Researcher: The target is a DUF3077 domain-containing protein from Pseudomonas resinovorans NBRC 106553, or possibly one domain of it.

Its sequence is: MHHPPFIPAHHPATLRPLPYPAQPHGDVLFLNPHASAANLFDTAQQRMAALGDLLHCLENSSSHSLLPEETARVAAALGLLLAEARVLFEAAYERAREEAQANDCHRP

The starting antibody Fv is: VH: QVQLQQSGAELVKPGASVKLSCKASGYTFDLKFMQWVKQRPGQGLEWIGEINPYSGNTNYNQKFKGKATLTVDTSSSTAYMQLSSLTSEDSAVYYCANISLSYAYWGQGTTLTVSS VL: DVVMTQTPLSLPVSLGDQASISCRSSQSFYDLFPVDPLHWYLQKPGQSPKLLIYKATNRDSGVPDRFSGSGSGTDFTLKISRVEAEDLGVYFCSQLGLTSLTFGGGTKLEIK

Computed backbone of the complex, before any changes:
């Protein structure tokens, strides 16, 4: 692990690991502390859209049944999308609280 | 573990000012908002305001604008609340707290008595 | 400006009873962010408030499973399945807004 000389804010020690879902292999995934509330929100919505698309596909499958192991794999994938979307929405909320303070003196 | 240690009880006269302190330990001070809360004897909890230690920016309950001033000293990991023009209505226990989406840590409270 | 309405103000119970406490908020944050920033606390006499439930439904570490939170949007409920003596005290809810924090008026849980 190393950090570029002129991007010190992206050093791994300054990043926050995702608090959820649980990371069974240690802290591999991190939140960018400089991401805007809007970017975090849009990223969360992307996960929700993917989740919705997969559920729609499953709902419209009239001729298929899943094997037990396929069901478990699909459920795990849906669970990951949901968990990441939740984490990102919460991060967006916390970031929005910070951004609202920064904008107080500019409100009409 | 997060600890918020508040300054000791205060007995002051009406019209004076007081500055209460809240020293934080067990976390990086800049990463958590500091909340201040008032509780009169036998009464509920009343939010005074909050400060972001990273930026110094504050939000106040409108009721406490002009009464309370929130500041921080990041070098000592300490938050402060100054209360001005004290009256008997300001006699209460005052708490500092870190409150966010996934946690709430409370100081032990500081009792302020305003008496002539 | 958020208003939190907490009911009842006093809740007399016998030990072992189920208890239910309600908080209603004048503002929902769920439609803008799918997050319910609502917390429940217990304050015992002479003590600071202690967090029980965060984000409406999540028990804080060490909180017994007889405590459960439910609800979303504007209507929230705290339930205690079997009240024990250590559960007596005043319960508060709070909602963490973007620029504010609002507490409910409190519910005193006491032996009848």
């Amino acid at each position: 692990m190393h950090h570029p000389p002129f991007i010190p804010a992206h050093h791994p020690a300054t990043l926050r690991p995702l608090p959820y879902p649980a990371q069974p292999h240690g802290d591999v995934l991190f939140l960018n502390p400089h991401a805007s509330a809007a970017n975090l929100f849009d990223t969360a919505q992307q996960r929700m859209a993917a989740l919705g698309d997969l559920l729609h596909c499953l709902e419209n499958s009239s001729s298929h049944s899943l094997l037990p192991e396929e069901t478990a794999r699909v459920a795990a994938a849906l669970g990951l999308l949901l968990a990441e979307a939740r984490v990102l929405f919460e991060a967006a909320y916390e970031r929005a609280r910070e951004e609202a303070q920064a904008n107080d003196c500019h409100r009409p | 573990q997060v600890q918020l240690q508040q300054s000791g009880a205060e007995l002051v006269k009406p019209g004076a000012s007081v500055k209460l302190s809240c020293k934080a330990s067990g976390y990086t001070f800049d990463l958590k908002f500091m909340q201040w809360v008032k509780q009169r004897p036998g009464q509920g909890l009343e939010w005074i305001g909050e400060i972001n230690p990273y930026s110094g920016n504050t939000n106040y309950n409108q009721k406490f604008k002009g009464k309370a001033t929130l500041t921080v000293d990041t070098s000592s990991s300490t938050a402060y609340m100054q209360l001005s023009s004290l009256t008997s209505e300001d006699s209460a226990v005052y708490y500092c707290a870190n409150i966010s989406l996934s946690y709430a840590y409370w100081g032990q409270g500081t009792t302020l008595t305003v008496s002539s | 400006d958020v208003v939190m309405t907490q009911t009842p103000l006093s809740l007399p119970v016998s030990l072992g009873d189920q208890a239910s406490i309600s908080c209603r908020s004048s503002q929902s944050f769920y439609d803008l962010f799918p997050v319910d920033p609502l917390h429940w606390y217990l304050q015992k006499p002479g003590q600071s408030p202690k967090l029980l439930i965060y984000k409406a439904t999540n028990r804080d570490s060490g909180v017994p499973d007889r405590f459960s939170g439910s609800g979303s949007g504007t209507d929230f409920t705290l339930k205690i399945s079997r009240v024990e003596a250590e559960d007596l005290g005043v319960y508060f809810c709070s909602q963490l807004g973007l620029t504010s924090l609002t507490f409910g008026g409190g519910t005193k849980l006491e032996i009848k």

Binder residues are marked VH or VL and numbered sequentially along each chain; unmarked residues are the target's. Where is the site?

Modeller: The Fv starts on a helical surface running from Phe89 to Gln101, with Phe41 alongside. All structures and effects of substitutions here are inferred from predictions, not measured.

Researcher: Is VL Phe29 to Lys predicted to make the binder less effective?

Modeller: No, more effective, so it carries forward. This CDR-L1 phenylalanine rests against Tyr93, whereas lysine only grazes it. VH Asn57 and VH Asn59 also lose contacts with Gln101, so the contacts don't explain the gain.

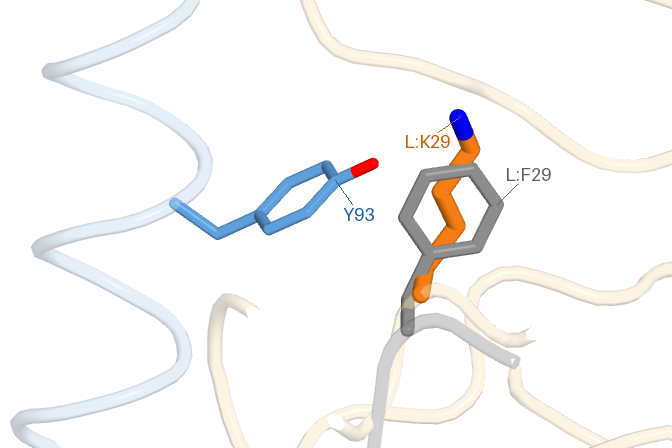
VL Phe29 to Lys beside Tyr93, with the old side chain gray, the new one orange and the target blue. Only one of the repeated predictions is pictured each time, with dashes for its possible hydrogen bonds; the discussion ignores those that don't recur across predictions.

Researcher: Is VL Phe33 to Ile a predicted gain, a loss or neutral?

Modeller: A loss. The CDR-L1 ring lies against Phe41, Ala92, Tyr93 and Ala96. Isoleucine keeps both aromatic partners and reaches Phe89 but loses the alanines, while VL Val35 leaves Phe89 and Glu90. A broad ring probably covers this hydrophobic patch better.

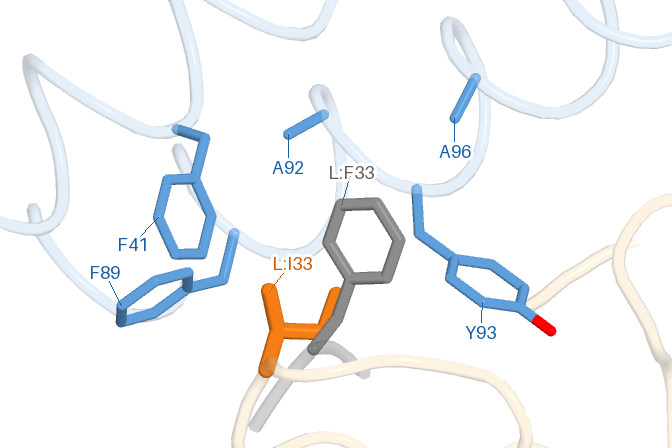
VL Phe33 to Ile with Phe41, Phe89, Ala92, Tyr93 and Ala96.

Researcher: Is VH Gln35 to Tyr expected to bind worse than the best design so far?

Modeller: Yes, far worse. The glutamine, at the end of CDR-H1, only brushes Arg97. With tyrosine, the complex cannot be placed reliably. The bulky ring may crowd the area, but that is a guess.

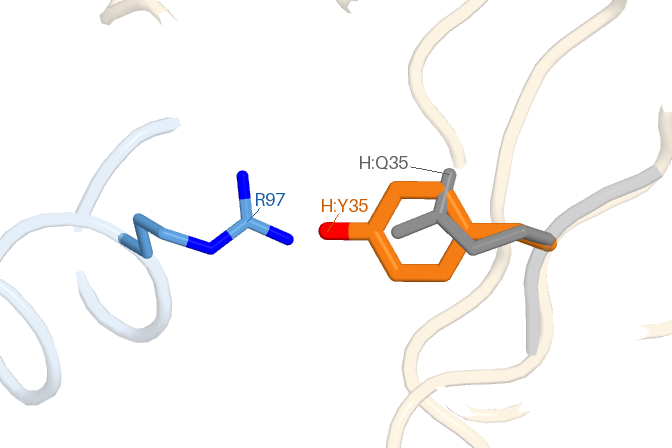
VH Gln35 to Tyr near Arg97, overlaid on the earlier design's pose.

Researcher: Is predicted binding preserved, improved or reduced by VH Phe29 to Glu?

Modeller: Improved, and it joins VL Lys29 in the best design so far. This CDR-H1 phenylalanine has no consistent target contact. With glutamate, the pose shifts, the side chain lightly touches Thr14, Leu15 and Arg16, and VH Lys32 gains a salt bridge to Glu98. That bridge and an acid near Arg16 may both help.

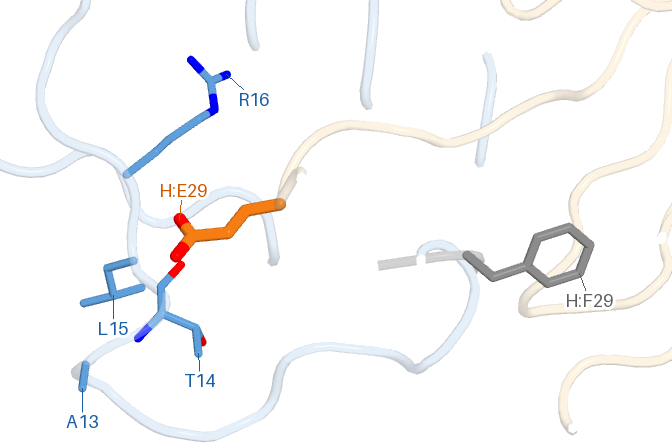
VH Phe29 to Glu near Ala13, Thr14, Leu15 and Arg16, with the old binder overlaid on the new pose.

Researcher: Suppose I say VH Phe33 to Arg would impair predicted recognition. True?

Modeller: True, and severely. This CDR-H1 ring lies against Arg97 and Glu98. Arginine instead hydrogen-bonds to the backbone of Arg97, Glu98 and Ala100, and VH Ser100 loses its hydrogen bond to Glu94. The new bonds apparently cannot replace the ring's packing.

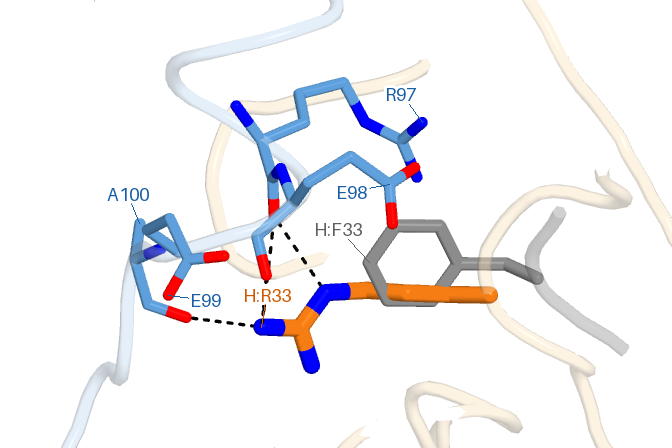
VH Phe33 to Arg with Arg97, Glu98, Glu99 and Ala100.

Researcher: Do VH Tyr54 to Arg and VH Ser102 to Asp together weaken predicted binding?

Modeller: No, they strengthen it, and both carry forward. In CDR-H2, tyrosine hydrogen-bonds to the Pro5 backbone and contacts Phe6 and Pro8. Arginine binds further along this N-terminal loop, resting on Ala9 and hydrogen-bonding to the backbone of Ala9 and His11.

In CDR-H3, serine has no lasting contact, while aspartate forms a salt bridge with Arg16, despite sitting near the acidic Glu90 and Glu94. VH Tyr27 also gains Pro5, and VH Asp30 gains Ile7 and the Thr14 backbone. A firmer hold on the loop plausibly helps, but neither substitution can be credited alone.

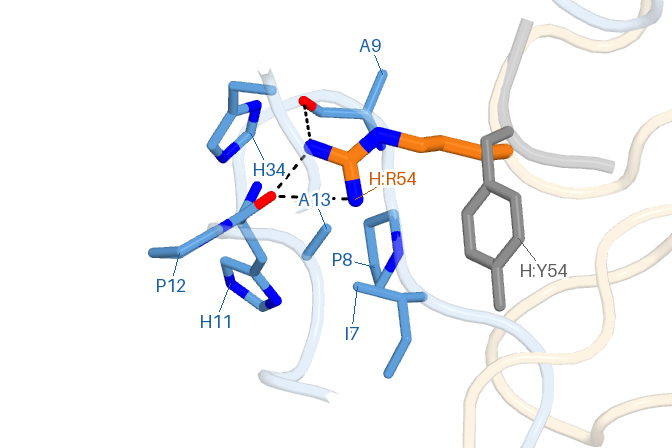
VH Tyr54 to Arg with Ile7, Pro8, Ala9, His11, Pro12 and Ala13.

Researcher: How would you label VL Pro34 to Phe for predicted binding: gain, loss or neutral?

Modeller: Loss. Either residue at this CDR-L1 position sits against Phe89, so the larger ring adds no partner, and VH Asp30 stops packing against Thr14. The local contacts offer no clear cause.

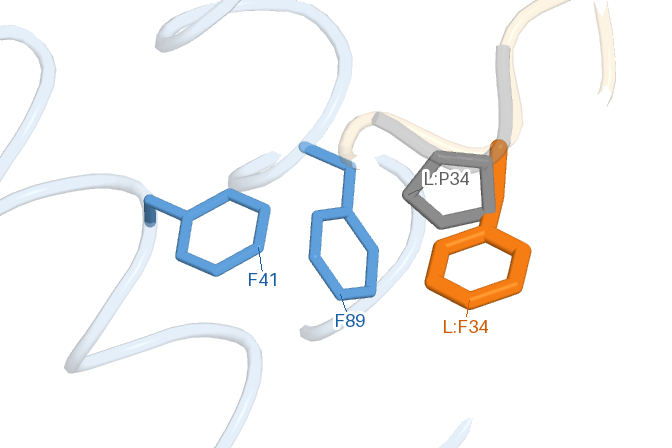
VL Pro34 to Phe beside Phe41 and Phe89.

Researcher: Does VL Phe33 to Asn fall below the best design so far in predicted binding?

Modeller: Yes, it is worse. Asparagine just skims Phe41, giving up the ring's packing against it and against Ala92, Tyr93 and Ala96. VH Asn57 also loses a hydrogen bond to the Gln101 backbone. As with isoleucine, incomplete cover of the hydrophobic patch is the likely cost.

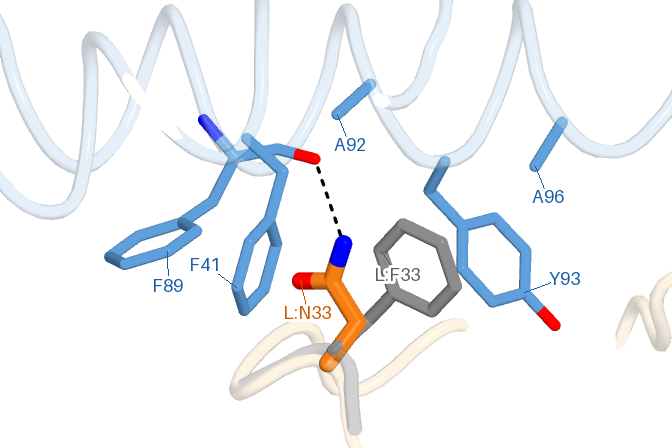
VL Phe33 to Asn with Phe41, Phe89, Ala92, Tyr93 and Ala96.

Researcher: With VH Phe33 to Tyr, is binding expected to hold, improve or decline?

Modeller: It declines. Phenylalanine here spans Arg97, Glu98 and Gln101. Tyrosine keeps only Glu98, adding a hydrogen bond to its backbone. VH Asn57 reaches Cys105 but loses its bond to the Gln101 backbone. Even one added hydroxyl seems to draw the ring away from Arg97.

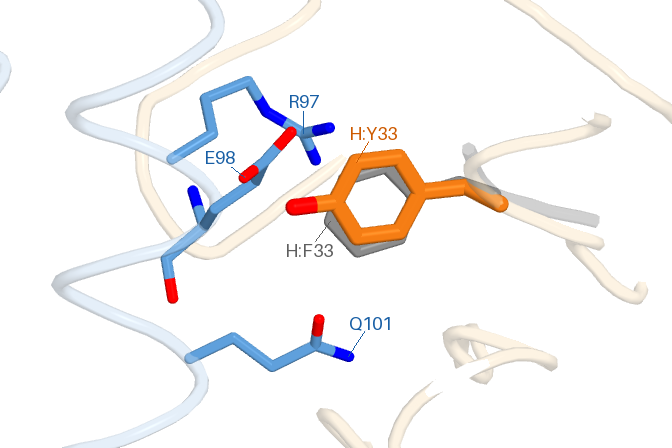
VH Phe33 to Tyr with Arg97, Glu98 and Gln101.

Researcher: Combining VL Leu32 to Gln with VL Pro34 to Phe would impair predicted recognition. True?

Modeller: Not true; it stays about level, and the pair is not kept. In CDR-L1, leucine and glutamine alike only graze Phe41, while VL Phe34 now contacts Phe41 as well as Phe89. VH Ala24 and VH Tyr27 gain contacts around Pro5 and Phe6, but VH Asp30 loses Ile7 and Thr14. Since VL Phe34 alone is unfavorable, the glutamine appears to offset its cost.

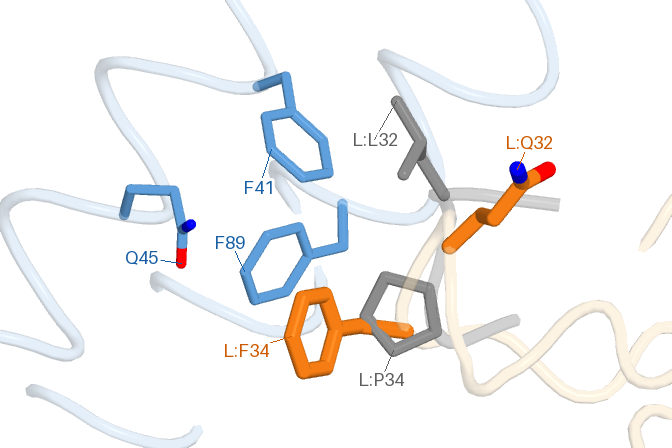
VL Leu32 to Gln and VL Pro34 to Phe near Phe41, Gln45 and Phe89.

Researcher: Is VH Asp102 to Trp expected to leave a less effective binder?

Modeller: Yes, less effective. Tryptophan removes the negative charge near Glu90 and Glu94, lies against both and hydrogen-bonds to Glu90. VH Leu101 also gains a backbone hydrogen bond to Glu94. But the pose shifts, and the Arg16 salt bridges from VH Asp102 and VH Glu29 both disappear, as do contacts with Pro5 and Thr14. Holding the loop seems to matter more than relieving the repulsion.

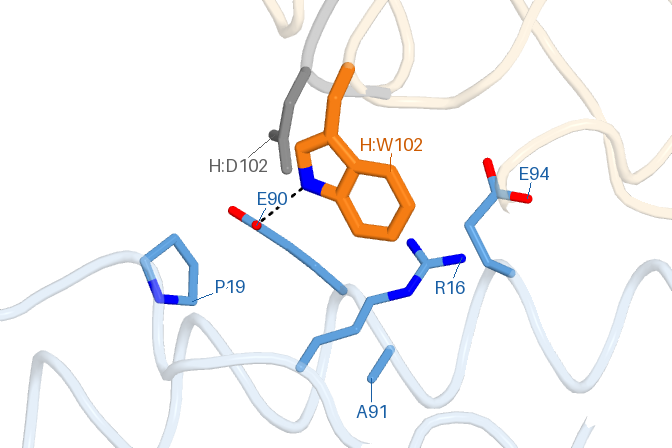
VH Asp102 to Trp with Arg16, Pro19, Glu90, Ala91 and Glu94.

Researcher: Do the predictions mark VL Leu96 to Phe as a gain, a loss or neutral?

Modeller: A loss. In CDR-L3, both residues contact Arg97 and hydrogen-bond to Tyr93 through their backbone. The ring adds packing against Tyr93, but VH Asp30 loses packing on Thr14 and VH Asn57 its bond to the Gln101 backbone. Extra bulk may slightly unseat these VH contacts.

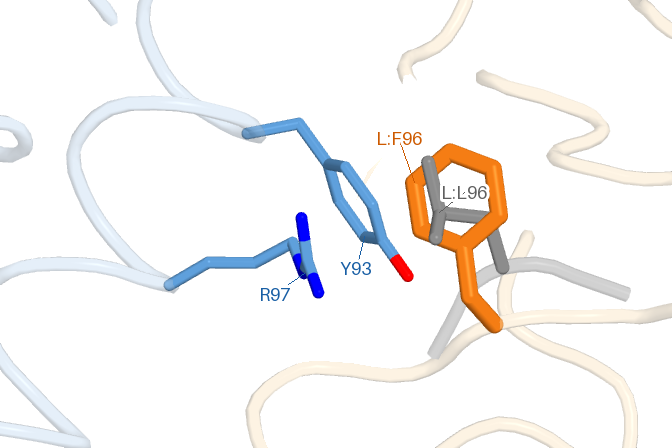
VL Leu96 to Phe beside Tyr93 and Arg97.

Researcher: Is VH Arg54 to Gln, together with VL Leu98 to Val, predicted to be worse than the best design so far?

Modeller: Yes, much worse. Glutamine loses arginine's bonds to the Ala9 and His11 backbone and only brushes Ile7, Pro8 and Ala9. VH contacts with Pro5, Thr14 and Arg16 go too. In CDR-L3, valine keeps leucine's packing against Tyr93, Ala96 and Arg97 and adds a backbone hydrogen bond to Tyr93, which VL Tyr30 now also contacts. The losses point toward the glutamine, though neither substitution is tested alone.

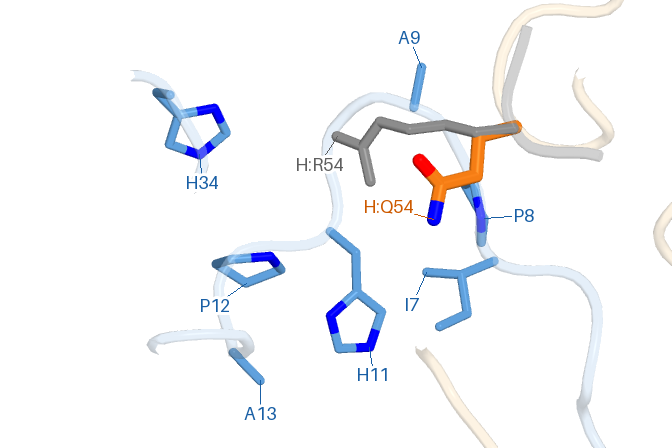
VH Arg54 to Gln with Ile7, Pro8, Ala9, His11, Pro12 and Ala13.

Researcher: Does VH Phe33 to Pro preserve, improve or reduce modelled binding?

Modeller: It reduces it. Proline leaves Glu98 and scarcely reaches Arg97 and Gln101. VH Lys32 and VH Leu101 gain bonds to Glu94, but VH Asp30 loses Ile7 and Thr14. Like arginine and tyrosine, proline gives up the packing against Arg97, suggesting that this contact matters.

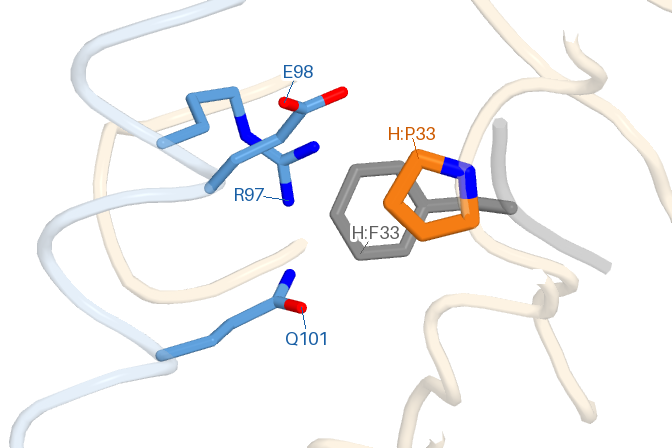
VH Phe33 to Pro with Arg97, Glu98 and Gln101.

Researcher: VH Lys32 to Tyr would impair predicted recognition. Is that so?

Modeller: It is. This CDR-H1 lysine forms a salt bridge with Glu98. Tyrosine instead rests on Glu94 and hydrogen-bonds to its backbone and to Arg97. New contacts appear with Pro4, Phe6 and Cys105, but others with Pro5, Thr14 and Arg16 are lost, including the VH Glu29 salt bridge. The charge pairs are probably worth more than their replacements.

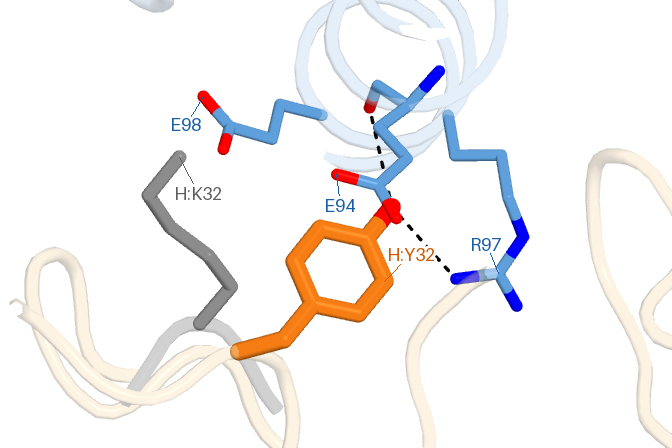
VH Lys32 to Tyr with Glu94, Arg97 and Glu98.

Researcher: Which design is best overall?

Modeller: The one combining VL Phe29 to Lys with VH Phe29 to Glu, VH Tyr54 to Arg and VH Ser102 to Asp. It is predicted to bind far better than the start, with moderate confidence in the interface.

Its sequence is: VH: QVQLQQSGAELVKPGASVKLSCKASGYTEDLKFMQWVKQRPGQGLEWIGEINPRSGNTNYNQKFKGKATLTVDTSSSTAYMQLSSLTSEDSAVYYCANISLDYAYWGQGTTLTVSS VL: DVVMTQTPLSLPVSLGDQASISCRSSQSKYDLFPVDPLHWYLQKPGQSPKLLIYKATNRDSGVPDRFSGSGSGTDFTLKISRVEAEDLGVYFCSQLGLTSLTFGGGTKLEIK

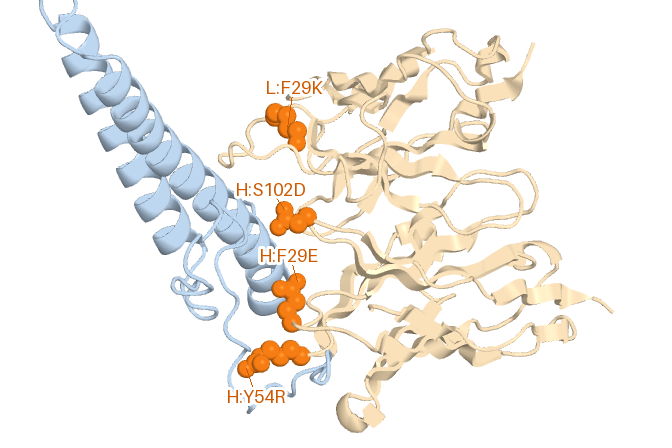
The whole final complex, with the target pale blue, the binder pale orange and side chains that differ from the start as orange spheres.

Researcher: What does this target want from a binder?

Modeller: The predictions favor holding the helical surface and the N-terminal loop together. On the helices, they favor phenylalanine at both VL position 33, over the Phe41 and Tyr93 patch, and VH position 33, against Arg97. VL Leu96, VL Leu98 and VH Leu101 add hydrophobic packing. Complementary charges complete the fit: VH Lys32 with Glu98, VH Glu50 with Arg97 and VL Lys55 with Glu90.

On the loop, they favor acids at VH positions 29 and 102 facing Arg16, with VH Asp30 bonding to Thr14 and the long VH Arg54 reaching the backbone. Pro5 and Phe6 nestle against VH Leu31 and nearby framework residues.

They disfavor replacing either of those phenylalanines, trading salt bridges for aromatic packing, and adding bulky rings at VH position 35 or VL position 96. A new local contact tends not to pay when the hold on the loop loosens.